# Designing a nanobody against a bacterial halide peroxidase

Target, a bacterial halide peroxidase: MQELFIEVEENVKLYVRDSGGKEDVLVFIPGFTFTSEVFQHQVNYFSSNYRVIIIDPRSHGKSTTTVHGNDYVTHGMDLHMVLQSLGLTNVHLVGWSFGCLTVWEYVKQFGSDHLKSTTFIDMPPKSLSVNENDWVEGNLDDMAHVYHASLRDEKGQKEFIKSYSENVMIQRNLTNSELDWIIGQSLLTPPHVAASLFASGLFSDYRTEAQQLSTEIPTLFIIAKHWSDVAKPYLKQLASKADIEILGGHMMFWEYPERFNALLKEFLA

Starting nanobody, numbered sequentially along the chain: EVQLVESGGGVVQPGGSLRLSCVASRIIVILTNMAWYRQTPGNQRDWLATIIIGGSTLYADSVKGRFTVSRDNAKNTVYLQMNSLRPEDTALYYCRDDYKDYWGQGTLVTVSS

This is the structural model for those sequences.
């Protein structure tokens, strides 16, 4: 894997890992406060047949931490700048969690002409609703409590990521080493940035883009089991031509890499 | 360690109402699926209701329209509101985190005249 720093704005560089050498391009975008490290199982599996590209988003991991632009509108533009800098015009995009918002925002701003397929790992296209039949993160009151309890300082962010990892992301018990690795990545994103991204993601609505993509290009959703009974009928109505697969928890690509990689490979074939 | 503590059980007449509470520690109830089950002696636990991530609710046919699951984020508590109670609702009631399979100790509900 080659390590690159790509300038997306004056004095703002994104860290990119690039396996190079192949014609088919597969781009992975990590979720809220995570880094390119989370996709190592996918790098190992897909690099033999694909050029695998993984991005640390703005203010994540090894990428430049900025005061401004910590919103998904900017993250969508950043993705465009990375693709343009690398000369990429026919790519498979894979977003995980809030990384899906980056993909939908990219499509909103630039369309799908340069995309061969899209894969969305466990993210509803609209985060807030009061309708119990909607596939969403919750209502505004619920998410305001998470913000106040969790995203005000480094200690709160650490406790949130620990709890979320243990109770939502990973079904098995995490080792202390694995938990330290997860928390260590997340804390590279400052709390005020995490709070800004949380708000930006929660107030977004990409239902139009999700519906449109499902009719324009091959689209896959891979959904955690614990909310699949709501997600599946919702997606069948919103994005009826998209493929839907159910697997594991929120971080199933890491916990069940063989099964996840097989599902993605079959879809990409 | 995760702890789930049920309360609010008791003796009630047929047609009455009862509200069960499940106070959780070391999990955030709005970030997981929380469920209610009940058990009579010698039988397996029957699923009753689930409130899932995002706030959607699901009910078993036997309780739909009579029981309501809800949560209070400030108290990290899940509730089961039980109305129009019947003698066959007599059971030990459990709260469960369905994601990690954590169970409470249960609270007894007796419906008798």
């Amino acid at each position: 894997m080659q390590e690159l720093f790509i300038e997306v704005e004056e004095n703002v560089k994104l860290y990119v890992r690039d396996s190079g050498g192949k014609e088919d391009v597969l781009v992975f975008i990590p979720g809220f406060t995570f880094t390119s490290e989370v996709f190592q199982h996918q790098v190992n599996y897909f690099s033999s047949n694909y050029r695998v590209i993984i991005i640390d988003p703005r203010s994540h991991g090894k990428s430049t931490t900025t005061v401004h632009g910590n919103d998904y509108v900017t993250h969508g533009m950043d993705l465009h700048m990375v693709l343009q800098s690398l000369g990429l015009t026919n790519v498979h995009l894979v977003g995980w969690s809030f990384g899906c918002l980056t993909v939908w925002e990219y499509v909103k701003q630039f369309g799908s002409d340069h995309l061969k397929s899209t894969t969305f790992i466990d993210m509803p296209p609209k985060s807030l609703s009061v309708n119990e039949n909607d596939w969403v993160e919750g209502n505004l009151d619920d998410m305001a409590h998470v913000y106040h309890a969790s995203l005000r300082d480094e200690k709160g962010q650490k406790e949130f990521i620990k709890s979320y990892s243990e109770n939502v992301m990973i079904q098995r018990n995490l080792t202390n080493s694995e938990l330290d690795w997860i928390i260590g990545q997340s804390l590279l994103t400052p709390p005020h940035v995490a709070a800004s991204l949380f708000a930006s993601g929660l107030f977004s609505d990409y239902r139009t883009e999700a519906q449109q993509l499902s009719t324009e290009i091959p689209t896959l959703f891979i959904i955690a089991k614990h909310w699949s009974d709501v997600a599946k009928p919702y997606l069948k109505q919103l994005a009826s031509k998209a493929d839907i697969e159910i697997l594991g928890g929120h971080m199933m690509f890491w916990e069940y890499p063989e099964r996840f990689n097989a599902l993605l490979k079959e879809f990409l074939a | 360690e995760v702890q789930l503590v049920e309360s609010g059980g008791g003796v009630v007449q047929p047609g009455g109402s009862l509200r069960l509470s499940c106070v959780a520690s070391r999990i955030i109830v709005i970030l997981t699926n929380m469920a209610w089950y009940r058990q009579t002696p010698g039988n397996q636990r029957d699923w009753l209701a689930t409130i899932i991530i995002g706030g959607s609710t699901l009910y078993a046919d036997s309780v739909k329209g009579r029981f309501t699951v809800s949560r209070d984020n400030a108290k990290n508590t899940v509730y089961l509101q039980m109305n129009s109670l019947r003698p066959e609702d007599t059971a030990l009631y459990y709260c469960r985190d369905d994601y990690k399979d954590y169970w409470g100790q249960g609270t007894l509900v007796t419906v008798s005249s």

All structures and effects on binding here are computed predictions, and none has been measured.

## 1. Positions 53 and 55

How does a candidate with I to K at position 53 and G to I at position 55 stack up against the starting design on predicted binding?

Far ahead of it. In the binder's CDR2, I53 rests against target H226 and W227, whereas K53 forms a salt bridge with E137 and lies against Y164, V168 and H226. Binder G55 only grazes target E132, but I55 covers the loop residues S129 to E132, V136, G138 and N139. Binder I52 loses its contact with target V230. Charge pairing and added packing may both help, though their shares cannot be separated. Both changes carry forward.

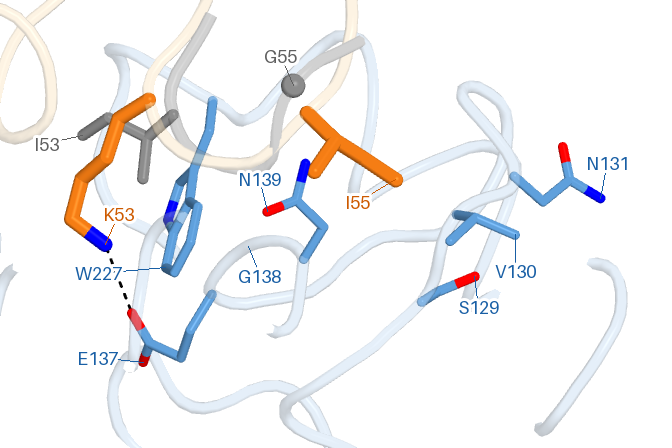
I to K at position 53 and G to I at position 55, with old side chains gray, new ones orange and target residues, including V130, E137 and W227, blue. Only one of the repeated predictions is pictured each time, with dashes for its possible hydrogen bonds; the text follows the consensus of the predictions, so the two can differ.

## 2. Position 33

Is N to L at position 33 predicted to improve on the best design so far?

No, it is a step backward. N33, in the binder's CDR1, hydrogen bonds to the backbone of target H226. Leucine's side chain cannot make that bond and hardly reaches H226, which probably explains the decline. Binder K53 also loses contact with H226, although I52 regains target V230. N33 stays.

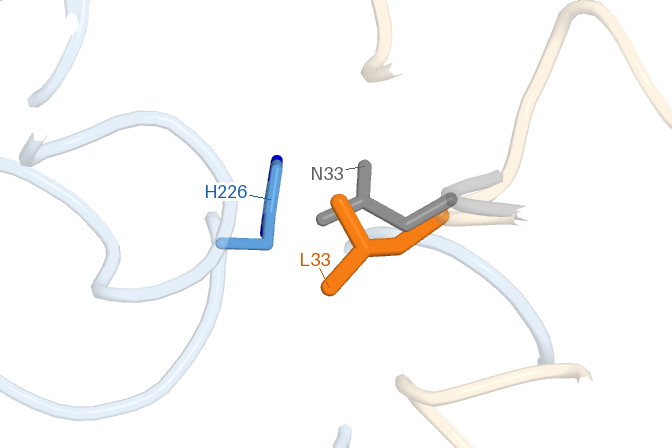
N to L at position 33, beside target H226.

## 3. Position 33

Which way does predicted binding move with N to R at position 33?

Downward. Arginine keeps the backbone bond to target H226, leans on that residue and adds a salt bridge with D229. Meanwhile, binder K53 trades its packing against target Y164 and V168 for a hydrogen bond to Y164. A long side chain here may disturb its neighbors more than the salt bridge repays. The change is dropped.

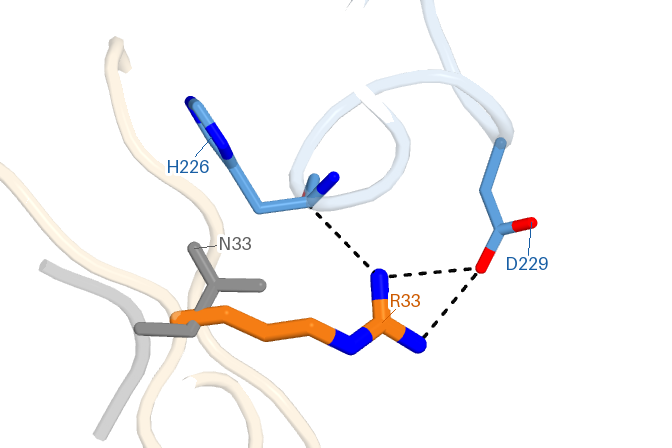
N to R at position 33, with target H226 and D229.

## 4. Positions 99 and 100

How does predicted binding with Y to S at position 99 and K to I at position 100 compare with the best design so far?

It falls behind. In the binder's CDR3, Y99 nestles among target N167, V168, I170, Q171 and H226 and hydrogen bonds to the backbone of V168 and I170. Binder K100 bonds to the backbone of target E166, Q171 and R172. Their replacements contact only N167, so lost packing and lost bonds are both plausible causes. Neither change is kept.

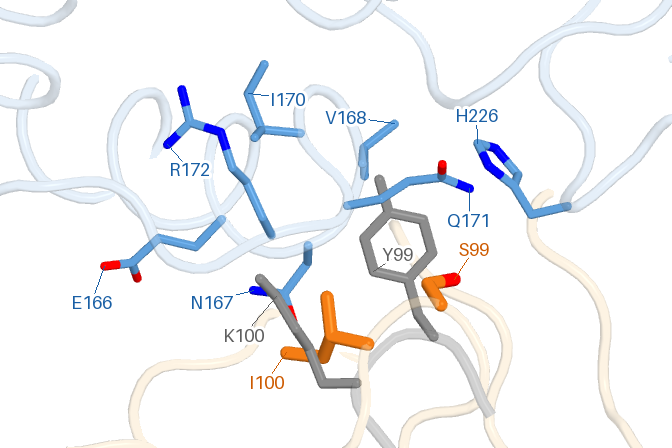
Y to S at position 99 and K to I at position 100, with target residues including E166, N167, Q171 and H226.

## 5. Positions 28 and 30

Are I to V at position 28 and I to A at position 30 expected to improve binding?

No, they set it back. In CDR1, binder I28 sits against target S163, and I30 against the helix residues D142, M143 and V146. The shorter replacements only brush S163 and V146, respectively, suggesting that useful packing is lost. Both isoleucines stay.

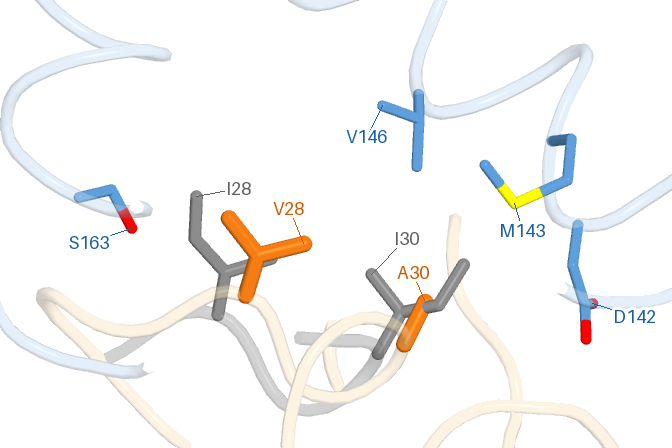
I to V at position 28 and I to A at position 30, with target D142, M143, V146 and S163.

## 6. Position 53

In which direction does K to F at position 53 take modelled binding?

Sharply downward. Phenylalanine contacts target Y164 and W227 but gives up lysine's salt bridge with E137 and its packing against V168 and H226. Binder Y99 also loses its bond to the backbone of target I170. The site appears to want a positive charge that an aromatic ring cannot supply, and K53 stays.

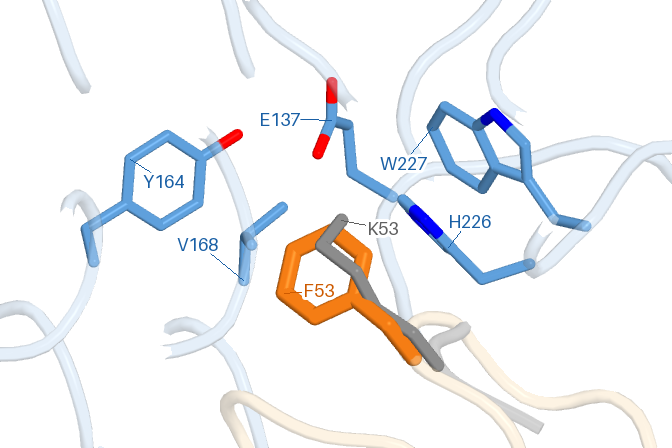
K to F at position 53, with target E137, Y164, V168, H226 and W227.

## 7. Positions 28 and 30

Where does a candidate with I to Q at position 28 and I to T at position 30 stand against the best design so far on predicted binding?

Roughly level. Binder Q28 exchanges packing against target S163 for a hydrogen bond to S150, while T30 keeps target D142 but loses M143 and V146. Binder L31 picks up target V146, and K100 picks up target N167. Gains and losses may cancel, and neither change is kept.

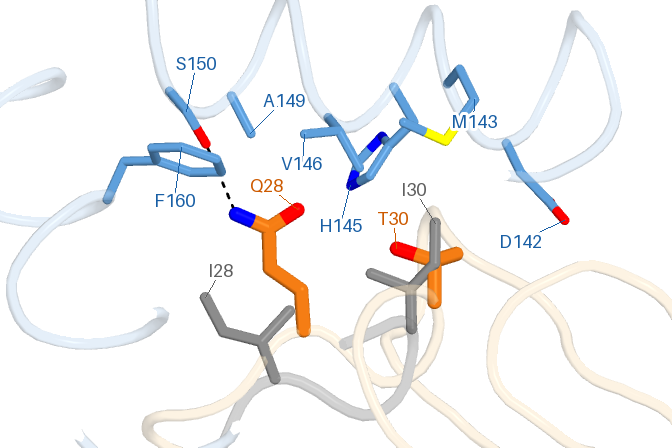
I to Q at position 28 and I to T at position 30, with target residues including D142, M143, V146 and S150.

## 8. Positions 54 and 99

Do G to P at position 54 and Y to L at position 99 give a predicted improvement?

No, they give a large step backward. Beforehand, binder G54 lightly touches target V136, E137 and G138, and Y99 is well seated around target V168 and I170. The candidate cannot be placed reliably on the target, so no new contacts explain the result. Proline might distort CDR2, or leucine might be a poor substitute for the ring. Both are discarded.

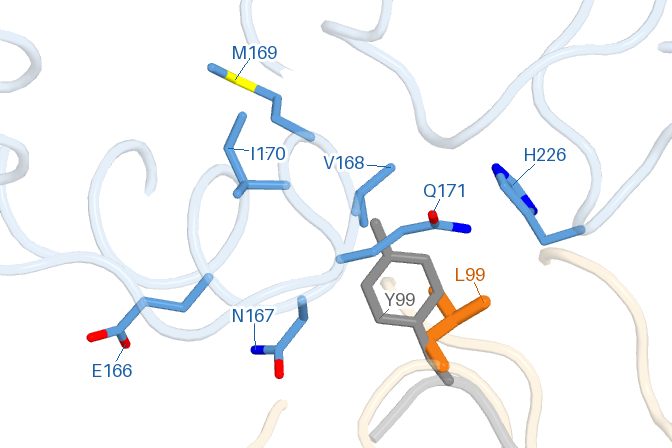
Y to L at position 99, with target E166 to Q171 and H226.

## 9. Positions 28 and 32

Which way does computed binding go with I to P at position 28 and T to V at position 32?

Upward. In CDR1, binder V32 settles against target N167, which T32 only skims. P28 gives up isoleucine's packing against target S163 for glancing contact with S163 and N167. Binder Y99 gains a bond to the backbone of target Q171, while K53 loses contact with target H226. Valine may fit better, or proline may steady the loop, but neither is tested alone. Both carry forward.

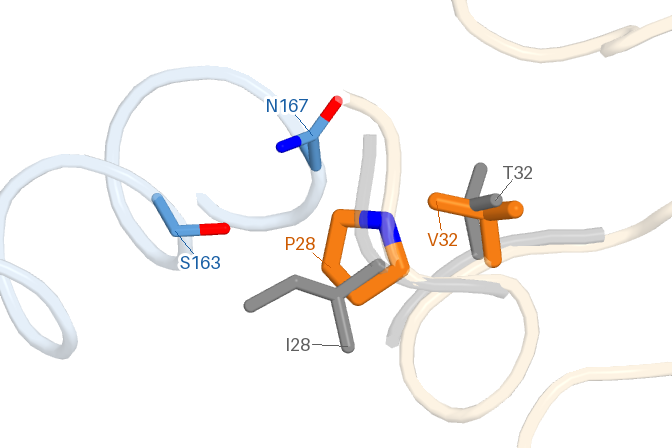
I to P at position 28 and T to V at position 32, with target S163 and N167.

## 10. Position 99

How does Y to F at position 99 stack up against the best design so far on predicted binding?

Ahead of it. Phenylalanine keeps tyrosine's packing against target N167, V168, I170, Q171, H226 and G249, but loses the hydrogen bonds to the backbone of V168, I170 and Q171. The contacts alone do not explain the gain. Perhaps those bonds fail to repay the cost of taking the hydroxyl out of water. F99 carries forward.

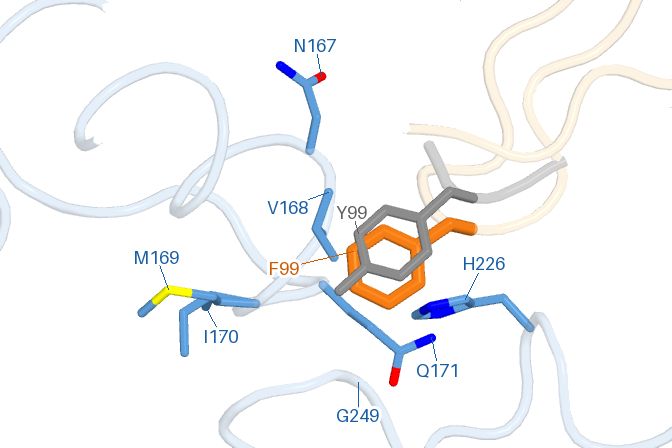
Y to F at position 99, with target N167 to Q171, H226 and G249.

## 11. Positions 99 and 100

Is a candidate with F to M at position 99 and K to Y at position 100 predicted to bind better?

No, it is predicted to be far worse. Of the broad target patch covered by binder F99, methionine retains only N167. Binder Y100 keeps lysine's bonds to the backbone of target E166 and I170 but loses those to Q171 and R172. Binder K53 regains target H226. The lost ring and the lost amino group, which suits backbone carbonyls, may both matter. F99 and K100 stay.

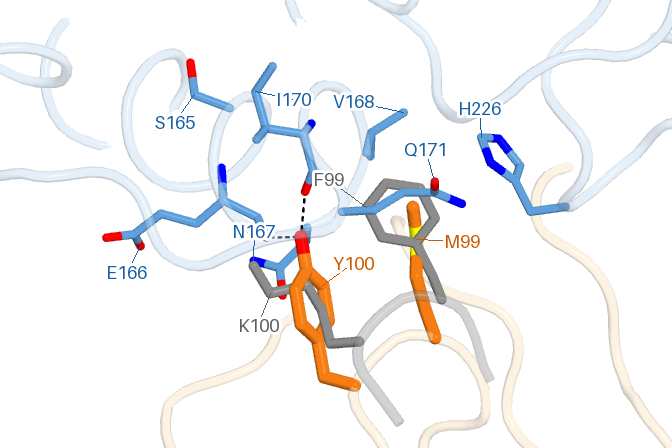
F to M at position 99 and K to Y at position 100, with target residues including E166, N167, I170 and Q171.

## 12. Position 56

Where does S to E at position 56 send predicted binding?

Steeply downward. In CDR2, binder S56 hydrogen bonds to the backbone of target E132 and touches V230. Glutamate contacts both but loses the bond. Binder T57 also loses its bond to E132, and K53 its packing against target Y164. Placing a larger, negative side chain beside E132 probably unsettles this loop. S56 stays.

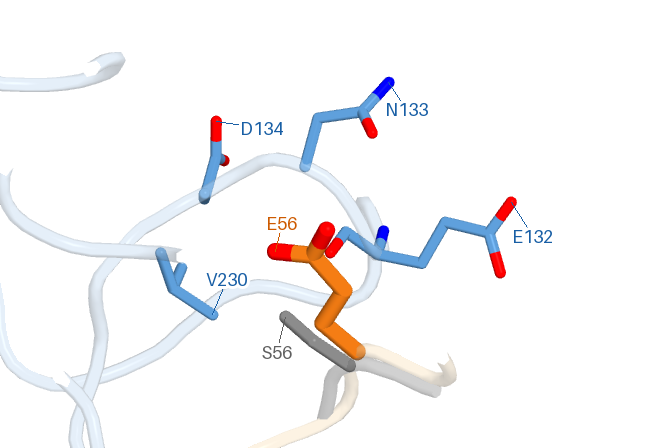
S to E at position 56, with target E132, N133, D134 and V230.

## 13. Positions 33 and 100

How do N to R at position 33 and K to V at position 100 fare against the best design so far on modelled binding?

They fall far behind. Binder R33 again keeps the bond to target H226 and adds a salt bridge with D229. Binder K53 loses its packing against target Y164 and V168, and I52 loses target V230. V100 forfeits lysine's bonds to the backbone of target E166, I170, Q171 and R172. Arginine alone was already unfavorable, and those missing bonds probably add to the damage. Neither change is kept.

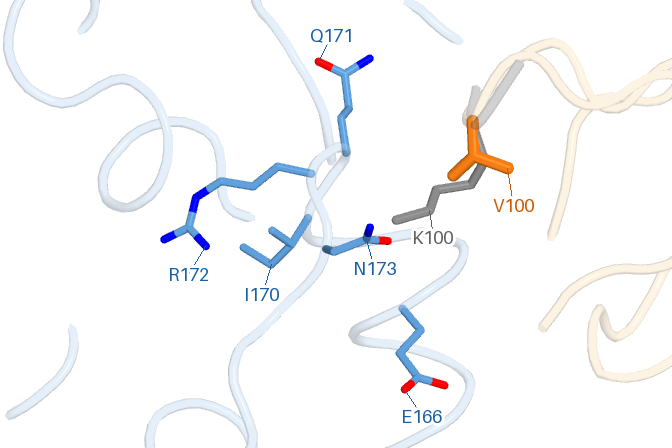
K to V at position 100, with target E166 and I170 to N173.

## 14. Position 33

Is N to S at position 33 a predicted improvement on the best design so far?

Yes, it is. Serine keeps the hydrogen bond to the backbone of target H226 without asparagine's packing against that residue, and the backbone of binder F99 gains a bond to target Q171. Together with the leucine and arginine results, this suggests that the site prefers a hydrogen bond made with little bulk. S33 carries forward.

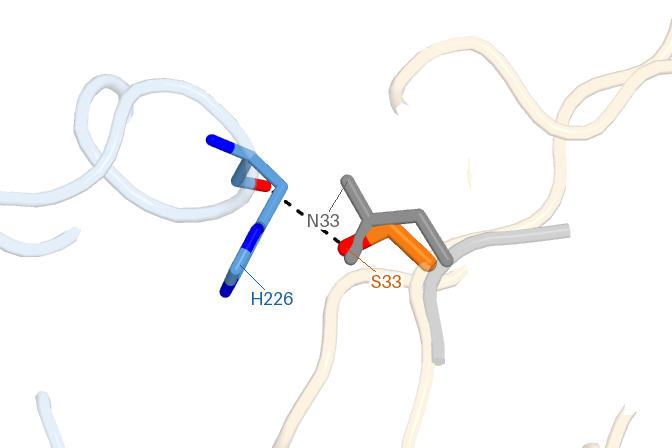
N to S at position 33, beside target H226.

## 15. Positions 28 and 53

Which way does predicted binding move with P to H at position 28 and K to Q at position 53?

Downward. Binder P28 now rests against target N167, whereas H28 merely grazes S163. Binder Q53 hydrogen bonds to target H226 and still touches W227, but loses lysine's salt bridge with E137 and its contacts with Y164 and V168. Contacts also shift at binder I27, L31 and F99. The lost charge is a likely cause, as with phenylalanine at 53, though histidine may contribute. Both changes are dropped.

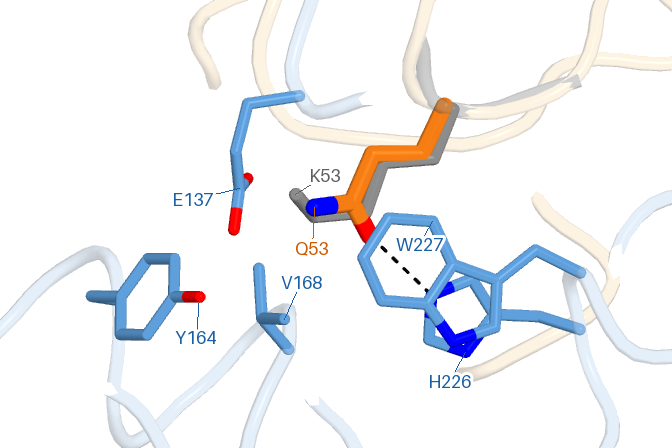
K to Q at position 53, with target E137, Y164, V168, H226 and W227.

## What the predictions favor

The best design overall is candidate 14, predicted to bind far better than the start, with a confidently modelled interface. It differs from the starting nanobody by P28, V32, S33, K53, I55 and F99.

Final sequence: EVQLVESGGGVVQPGGSLRLSCVASRIPVILVSMAWYRQTPGNQRDWLATIIKGISTLYADSVKGRFTVSRDNAKNTVYLQMNSLRPEDTALYYCRDDFKDYWGQGTLVTVSS

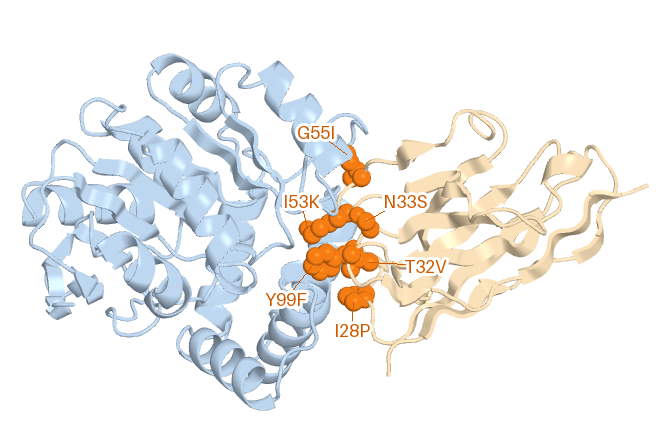
The whole final complex, with the target pale blue, the binder pale orange and side chains that differ from the start as orange spheres.

In CDR2, the predictions favor a long, positive side chain at 53 that reaches target E137 while lying against Y164 and V168. They also favor serine at 56, bonded to the backbone of target E132. Isoleucine at 55 covers the neighboring target loop, although its benefit is never isolated.

In CDR3, they favor a nonpolar aromatic ring at 99 against target N167, V168, I170 and Q171, with lysine at 100 bonding to the nearby target backbone. In CDR1, they favor a small polar residue at 33 facing target H226. Isoleucine at 30 and the pairing of P28 with V32 also appear useful, though the evidence for these, as for K100, comes only from combined changes.

The predictions argue against bulk at 33, an uncharged residue at 53, a negative charge at 56, shortening 28 and 30 together, and replacing the ring at 99 along with the lysine at 100.